Client: The target is a bacterial four helix bundle protein: MKYTELEVWLETRKLTNLVYNKTKVFPKEEVYGLTNQIRRCAVSIPSNIAEGIGRQSSKETLHFLHISRGSLYELETQFYLSLDQNYMSANDFEIIINQIETCKK

The starting design is an 81-residue minibinder: SAEEMRRFAVKAAGQLVLLVLGSAGVTNDGQRAAHIRKIDGVIGNVESALKNRASELTPATRAVLEEILAFLKELRAEVAQ

This is the structural model for those sequences.
């Protein structure tokens, strides 16, 4: 079974693309700081879904899926922090949060 | 058909992943009960397919569904705590 057929994986891939687009406006001084951390966290979500689907044991599969879950929470927190710093508009923040919620449903 | 059952297995795998990601929203007893009901719904669908549509399952599809069922039961136990 191929993880690329999973709708949830496609939604987390879409989230990653949104994250890269919405962080382009972040200050240059954050390129190796918060922007880098956010983008790595976003990539981790679909990557760990793919890793979990490739495992043979239920414990290993759930382990990687829980890492993806943790990254989703971390990403959400990082965007709240970005909003606090005024790095993004309320509208762009809402777009990201809505896609994060889509990945949970 | 065998292709229908393969597509069912893909859908069930996606539902498992969503249920794991969605466990993040469980913060009270009501949300926990609702999440367990969702897990139990998917468990029921997979168990029904394994029992009632066995003749349509290739060995590969059956193995995937049995793995998904084991994953769902383990997740259910985690959420119930």
């Amino acid at each position: 079974m191929k993880y690329t057929e999973l709708e949830v994986w496609l939604e987390t891939r879409k989230l990653t693309n949104l994250v890269y687009n919405k962080t382009k406006v972040f200050p240059k001084e954050e390129v190796y700081g918060l922007t880098n951390q956010i983008r790595r966290c976003a990539v981790s979500i679909p990557s760990n879904i793919a890793e979990g689907i490739g495992r043979q044991s239920s414990k290993e599969t759930l382990h990687f899926l829980h890492i993806s879950r943790g990254s989703l929470y971390e990403l959400e927190t990082q965007f709240y922090l970005s909003l606090d710093q005024n790095y993004m508009s309320a509208n762009d923040f809402e777009i990201i949060i809505n896609q994060i919620e889509t990945c949970k449903k | 058909s065998a292709e229908e059952m393969r597509r069912f297995a893909v859908k069930a795998a996606g539902q498992l992943v969503l249920l794991v990601l969605g466990s993040a929203g469980v913060t009270n007893d009501g949300q926990r009960a609702a999440h367990i009901r969702k897990i139990d719904g998917v468990i029921g669908n997979v168990e029904s397919a394994l029992k009632n549509r066995a003749s349509e399952l290739t060995p590969a599809t059956r193995a995937v569904l049995e793995e998904i069922l084991a994953f769902l039961k383990e997740l259910r136990a985690e959420v119930a705590q």

How does it sit on the target?

Consultant: The structures and binding effects here are all computed, not measured. The binder's first helix lays Val10, Val17, Leu18, Val20 and Leu21 across the target, with Val17 against a hydrophobic patch. Its third helix adds Phe71, Glu74 and Glu78, along the target's stretch from Ser57 to His66. This design is our first parent sequence, and any mutant that improves on the parent replaces it.

Client: Binder Gly14 only grazes target Leu6 and Val8. Is Gly14 to Met affinity-enhancing, affinity-reducing or neutral?

Consultant: Affinity-reducing, by prediction. No reliable bound arrangement emerges, perhaps because a long side chain lacks room where glycine lets the helix come close.

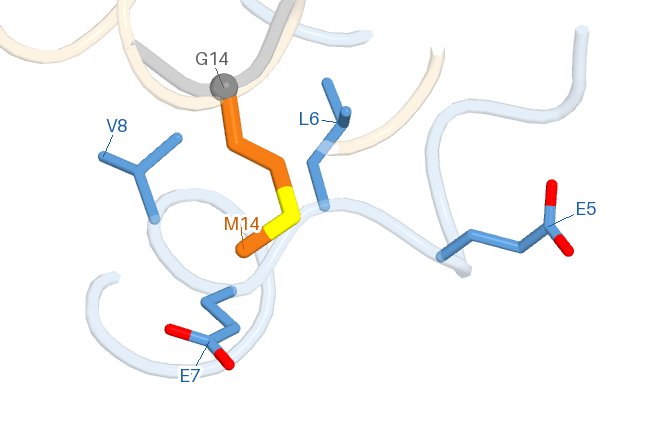
Gly14 to Met overlaid on the parent's pose near target Leu6 and Val8, with the old side chain gray, the new one orange and target residues blue. Dashes in these pictures mark polar contacts in a single prediction; only those that persist from model to model count as bonds in the text.

Client: Binder Glu78 hydrogen-bonds to target His66. Should Glu78 to Asn be considered a downgrade?

Consultant: Yes, a large predicted downgrade, with the binder's placement uncertain. Asparagine is shorter and uncharged, so it may fail to reach the histidine.

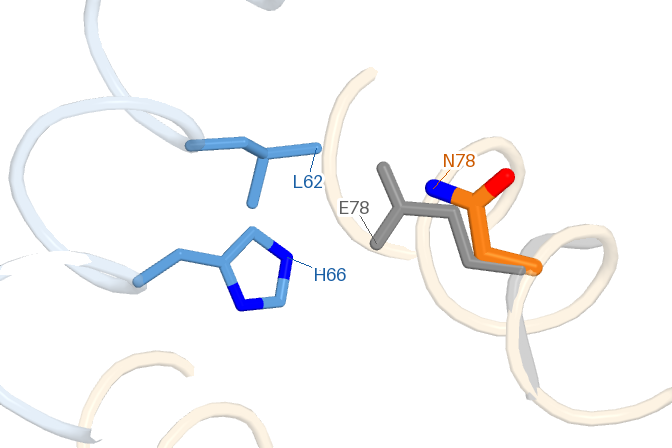
Glu78 to Asn overlaid on the parent's pose, with target Leu62 and His66.

Client: Binder Leu21 rests against target Ser68 and Arg69. Does Leu21 to Arg improve binding?

Consultant: No, a severe regression is predicted, without a dependable complex. It probably forces a bulky positive charge into a snug site beside the target's own arginine.

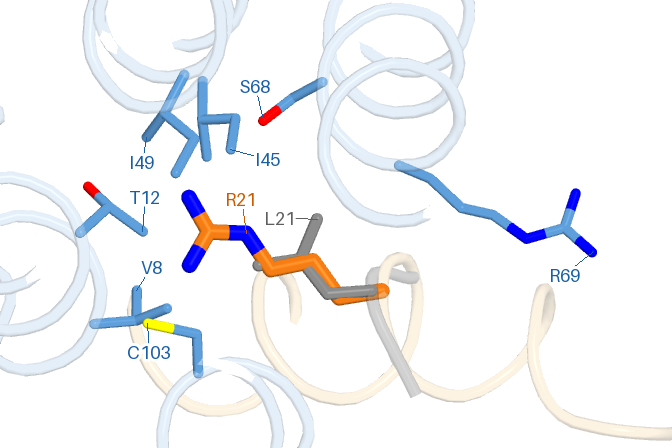
Leu21 to Arg overlaid on the parent's pose, with target Ile49, Ser68 and Arg69.

Client: Val64, on the binder's third helix, just brushes target Met1. Does the Val64 to Lys mutant hold on more tightly?

Consultant: Seemingly yes, with a far tighter predicted grip, so Lys64 joins the parent sequence. It lies against Met1, although binder Ala24 loses its backbone hydrogen bond to target Tyr73. Lysine's longer hydrocarbon stem likely reaches the methionine better while its charged tip stays in water.

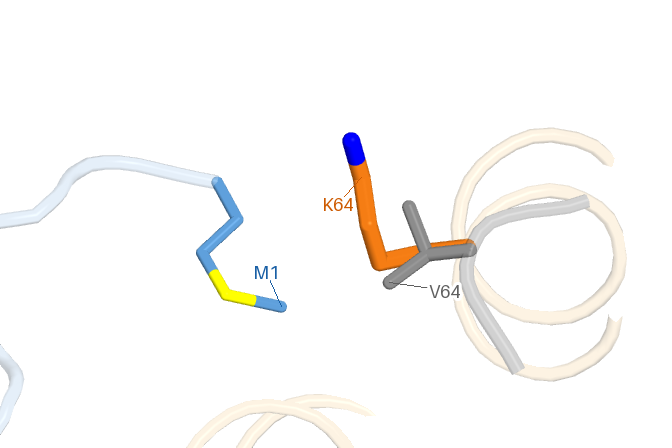
Val64 to Lys, with target Met1.

Client: Binder Val10 now leans on target Glu5. Would Val10 to Arg hurt how the binder sticks?

Consultant: Yes, it's predicted to hurt badly, and the docking becomes unreliable. A nearby glutamate does not guarantee a salt bridge, and arginine may simply be too large here.

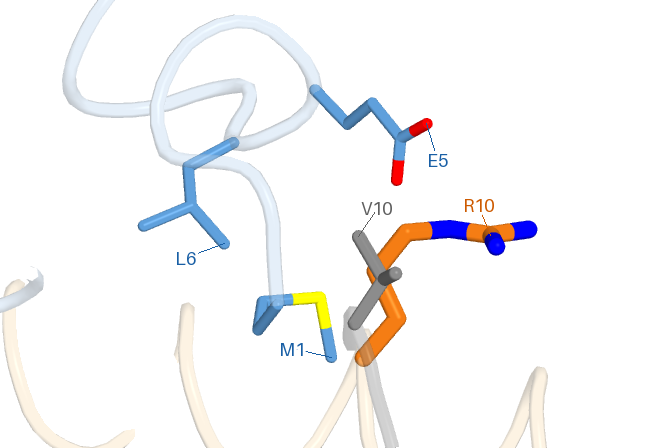
Val10 to Arg, with target Met1, Glu5 and Leu6.

Client: Binder Val17 nestles among target Val8, Ile49 and Leu65. Is Val17 to Leu predicted to improve on the parent sequence?

Consultant: No, it is a big step backward in the predictions, with no clear binding mode. Both residues are hydrophobic, which suggests that size and shape matter at this patch.

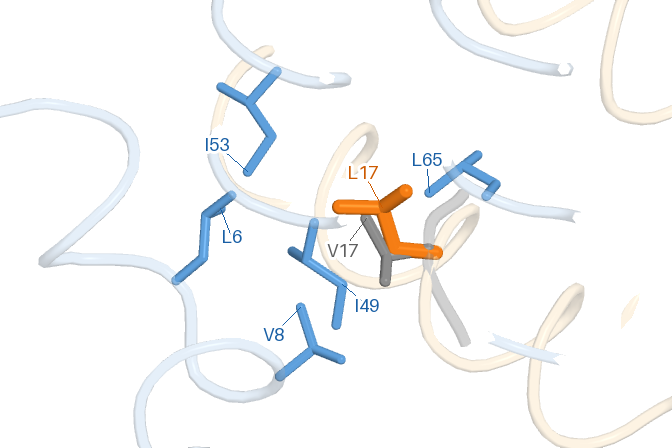
Val17 to Leu, with target Val8, Ile49, Ile53 and Leu65.

Client: Ala9, on the binder's first helix, has only glancing contact with target Met1. How would you classify Ala9 to Gln?

Consultant: As affinity-reducing in the computed ranking. Glutamine does settle against Met1, so the contacts don't explain the loss.

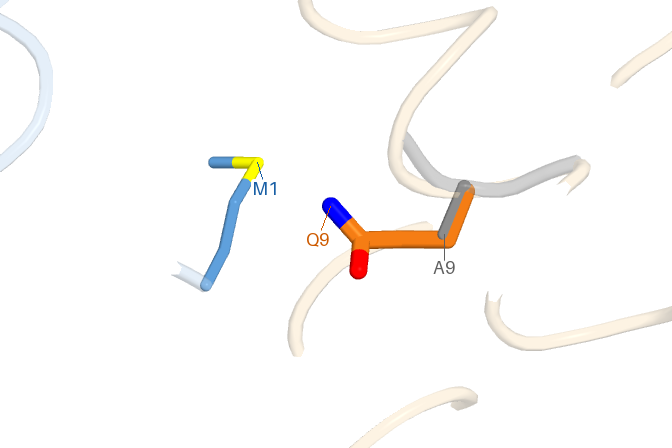
Ala9 to Gln, with target Met1.

Client: Back at binder Leu21, beside target Ser68 and Arg69, is Leu21 to Pro a downgrade?

Consultant: Yes, a steep one is predicted, leaving no trustworthy placement. Proline cannot donate a backbone hydrogen bond and probably distorts the main binding helix.

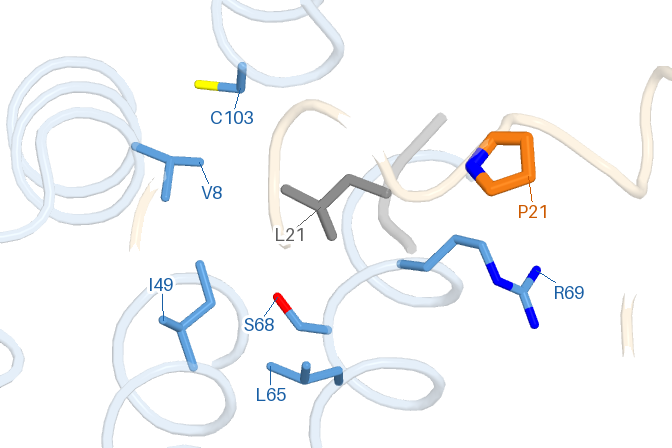
Leu21 to Pro overlaid on the parent's pose, with target Leu65, Ser68 and Arg69.

Client: From those same contacts, does Leu21 to Ile represent an improvement in binding?

Consultant: Yes, a predicted improvement, and it is carried forward. Ile21 keeps target Arg69 and trades Ser68 for Leu72 and Lys104, while binder Phe71 picks up target Gln56. Branching nearer the backbone seems to fit the same hydrophobic bulk better into this site.

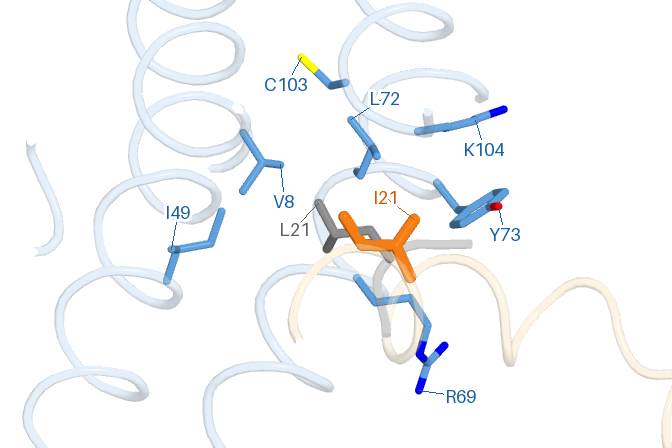
Leu21 to Ile, with target Arg69, Leu72 and Lys104.

Client: Binder Val17 still meets target Val8, Ile49 and Leu65. Does Val17 to Met tighten the hold?

Consultant: Seemingly not; the modelled grip loosens sharply, and the binder's position is unclear. Methionine is flexible, but probably still too long for the space.

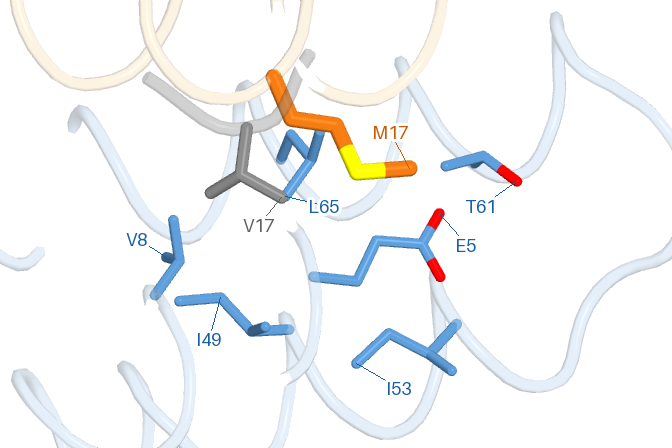
Val17 to Met, with target Val8, Ile49, Ile53 and Leu65.

Client: Binder Lys64 lies along target Met1. Would Lys64 to Gln hurt?

Consultant: No, the predictions show no real effect, and lysine stays. Glutamine also contacts Met1, though binder Phe71 lets go of target Gln56. This suggests that a long polar side chain matters more here than a positive charge.

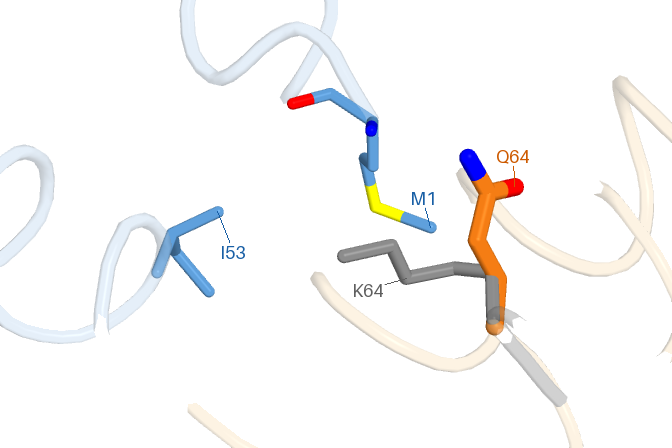
Lys64 to Gln, with target Met1 and Ile53.

Client: Is binder Val17 to Asp, at the patch of target Val8, Ile49 and Leu65, predicted to be an improvement?

Consultant: No, it is computed to be a major step backward, with no credible complex. Burying a carboxylate among hydrophobic residues likely strips away its water without supplying a partner.

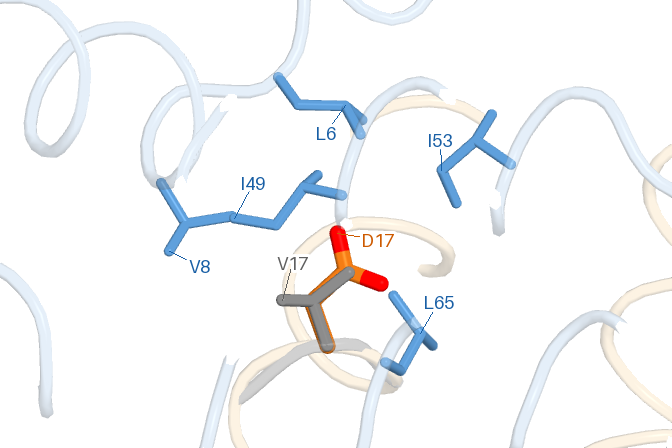
Val17 to Asp overlaid on the parent's pose, with target Val8, Ile49 and Leu65.

Client: Gly22, on the binder's first helix, makes no lasting target contact. Does Gly22 to Gln enhance affinity, reduce it or leave it alone?

Consultant: It is predicted to enhance affinity, and enters the parent sequence. Gln22 hydrogen-bonds to the backbone of target Lys104. That bond may explain the gain, and replacing glycine may also steady the helix.

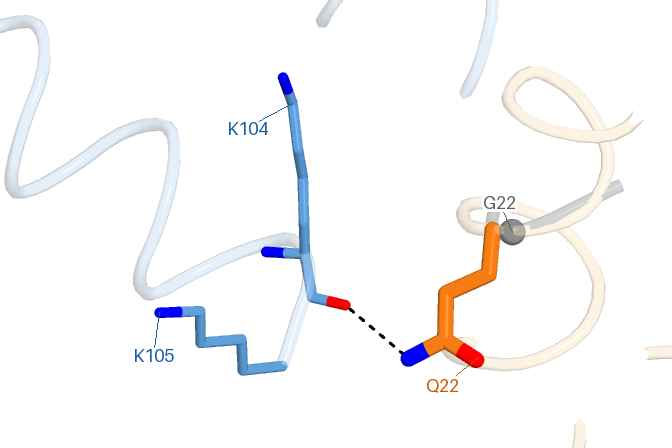
Gly22 to Gln, with target Lys104 and Lys105.

Client: Binder Leu18 sits against target Val8 and Lys105. Should Leu18 to Arg count as a downgrade?

Consultant: No, essentially a lateral move by prediction, so leucine remains. Arginine keeps both contacts, adding a salt bridge to target Glu11 and hydrogen bonds to the backbone of target Thr102, Cys103 and Lys105. The cost of dehydrating and immobilizing it may cancel those gains.

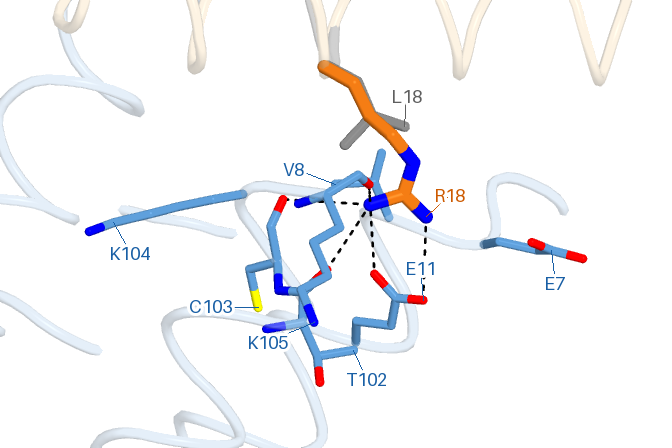
Leu18 to Arg, with target Val8, Glu11, Thr102, Cys103 and Lys105.

Client: Ala70, on the binder's third helix, scarcely reaches target Ser58. Does Ala70 to Leu improve binding?

Consultant: No; predicted binding is about the same, and alanine stays. Leucine also only skims Ser58, so its extra bulk probably points away from the interface.

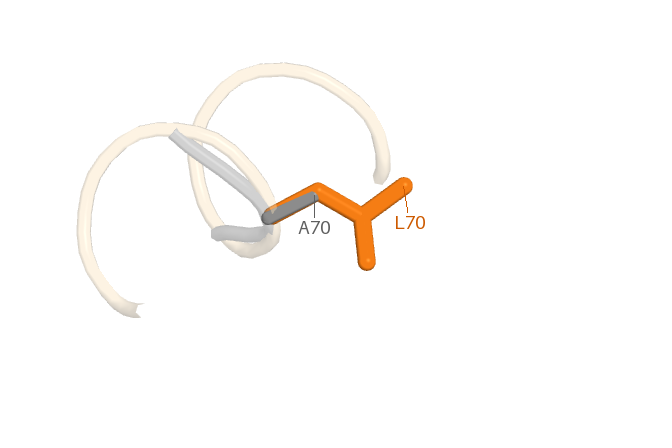
Ala70 to Leu, with no target residue close enough to be drawn.

Client: Binder Phe71 touches target Gln56, Ser57, Ser58 and Thr61. Does the Phe71 to Ala mutant hold on more tightly?

Consultant: Seemingly yes; its computed grip is firmer, and the substitution is kept. Ala71 meets target Ser58 and Leu62. Binder Val20 gains contact with target Arg69, and binder Lys64 hydrogen-bonds to the backbone of target Ile53, while binder Glu74 loses its packing against Ser58. Removing a large ring from this polar stretch plausibly lets the helices settle closer.

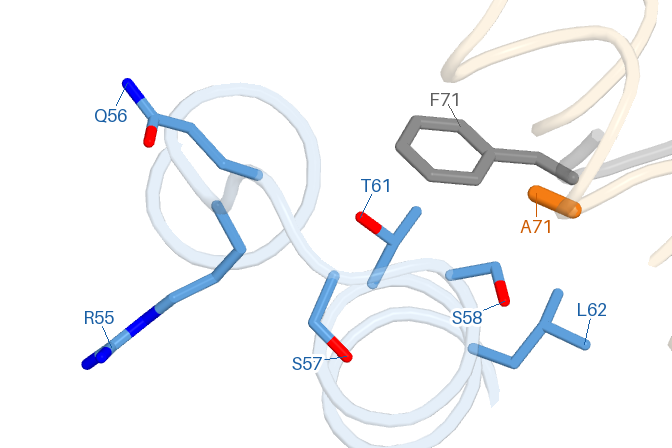
Phe71 to Ala, with target Gln56, Ser57, Ser58, Thr61 and Leu62.

Client: Which design ranks best overall?

Consultant: The one combining Val64 to Lys, Leu21 to Ile, Gly22 to Gln and Phe71 to Ala. It is predicted to bind far better than the start, and its interface is modelled with confidence.

Its sequence is: SAEEMRRFAVKAAGQLVLLVIQSAGVTNDGQRAAHIRKIDGVIGNVESALKNRASELTPATRAKLEEILAALKELRAEVAQ

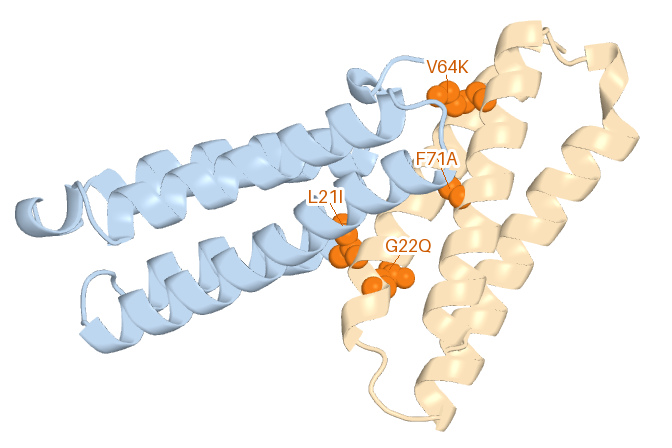
The final complex, with the target pale blue, the binder pale orange and side chains that differ from the start as orange spheres.

Client: What does this target want from a binder?

Consultant: The predictions favor a closely fitted hydrophobic face on the binder's first helix. Position 17 prefers valine against target Val8, Ile49, Ile53 and Leu65, with leucine, methionine and aspartate all faring far worse. Position 21 does best with isoleucine, and poorly with arginine or proline. Val10 and Gly14 are best left compact, and position 9 prefers alanine to glutamine.

Around that core, they favor polar side chains with enough reach: binder Glu78 for target His66, binder Gln22 for the backbone of target Lys104, and lysine or glutamine at binder position 64 for target Met1. Salt bridges from binder Arg6 and Glu74 to target Glu5 and Lys59, respectively, also appear in the final model, though no mutant tests them.

On the third helix, small alanine is favored over phenylalanine at 71, and extra bulk at 70 brings no clear gain. Nor do arginine's additional polar contacts at 18, so more contacts need not mean better predicted binding. Above all, the predictions argue against crowding or charging the core, breaking the first helix, or trading Glu78 for a shorter, neutral side chain.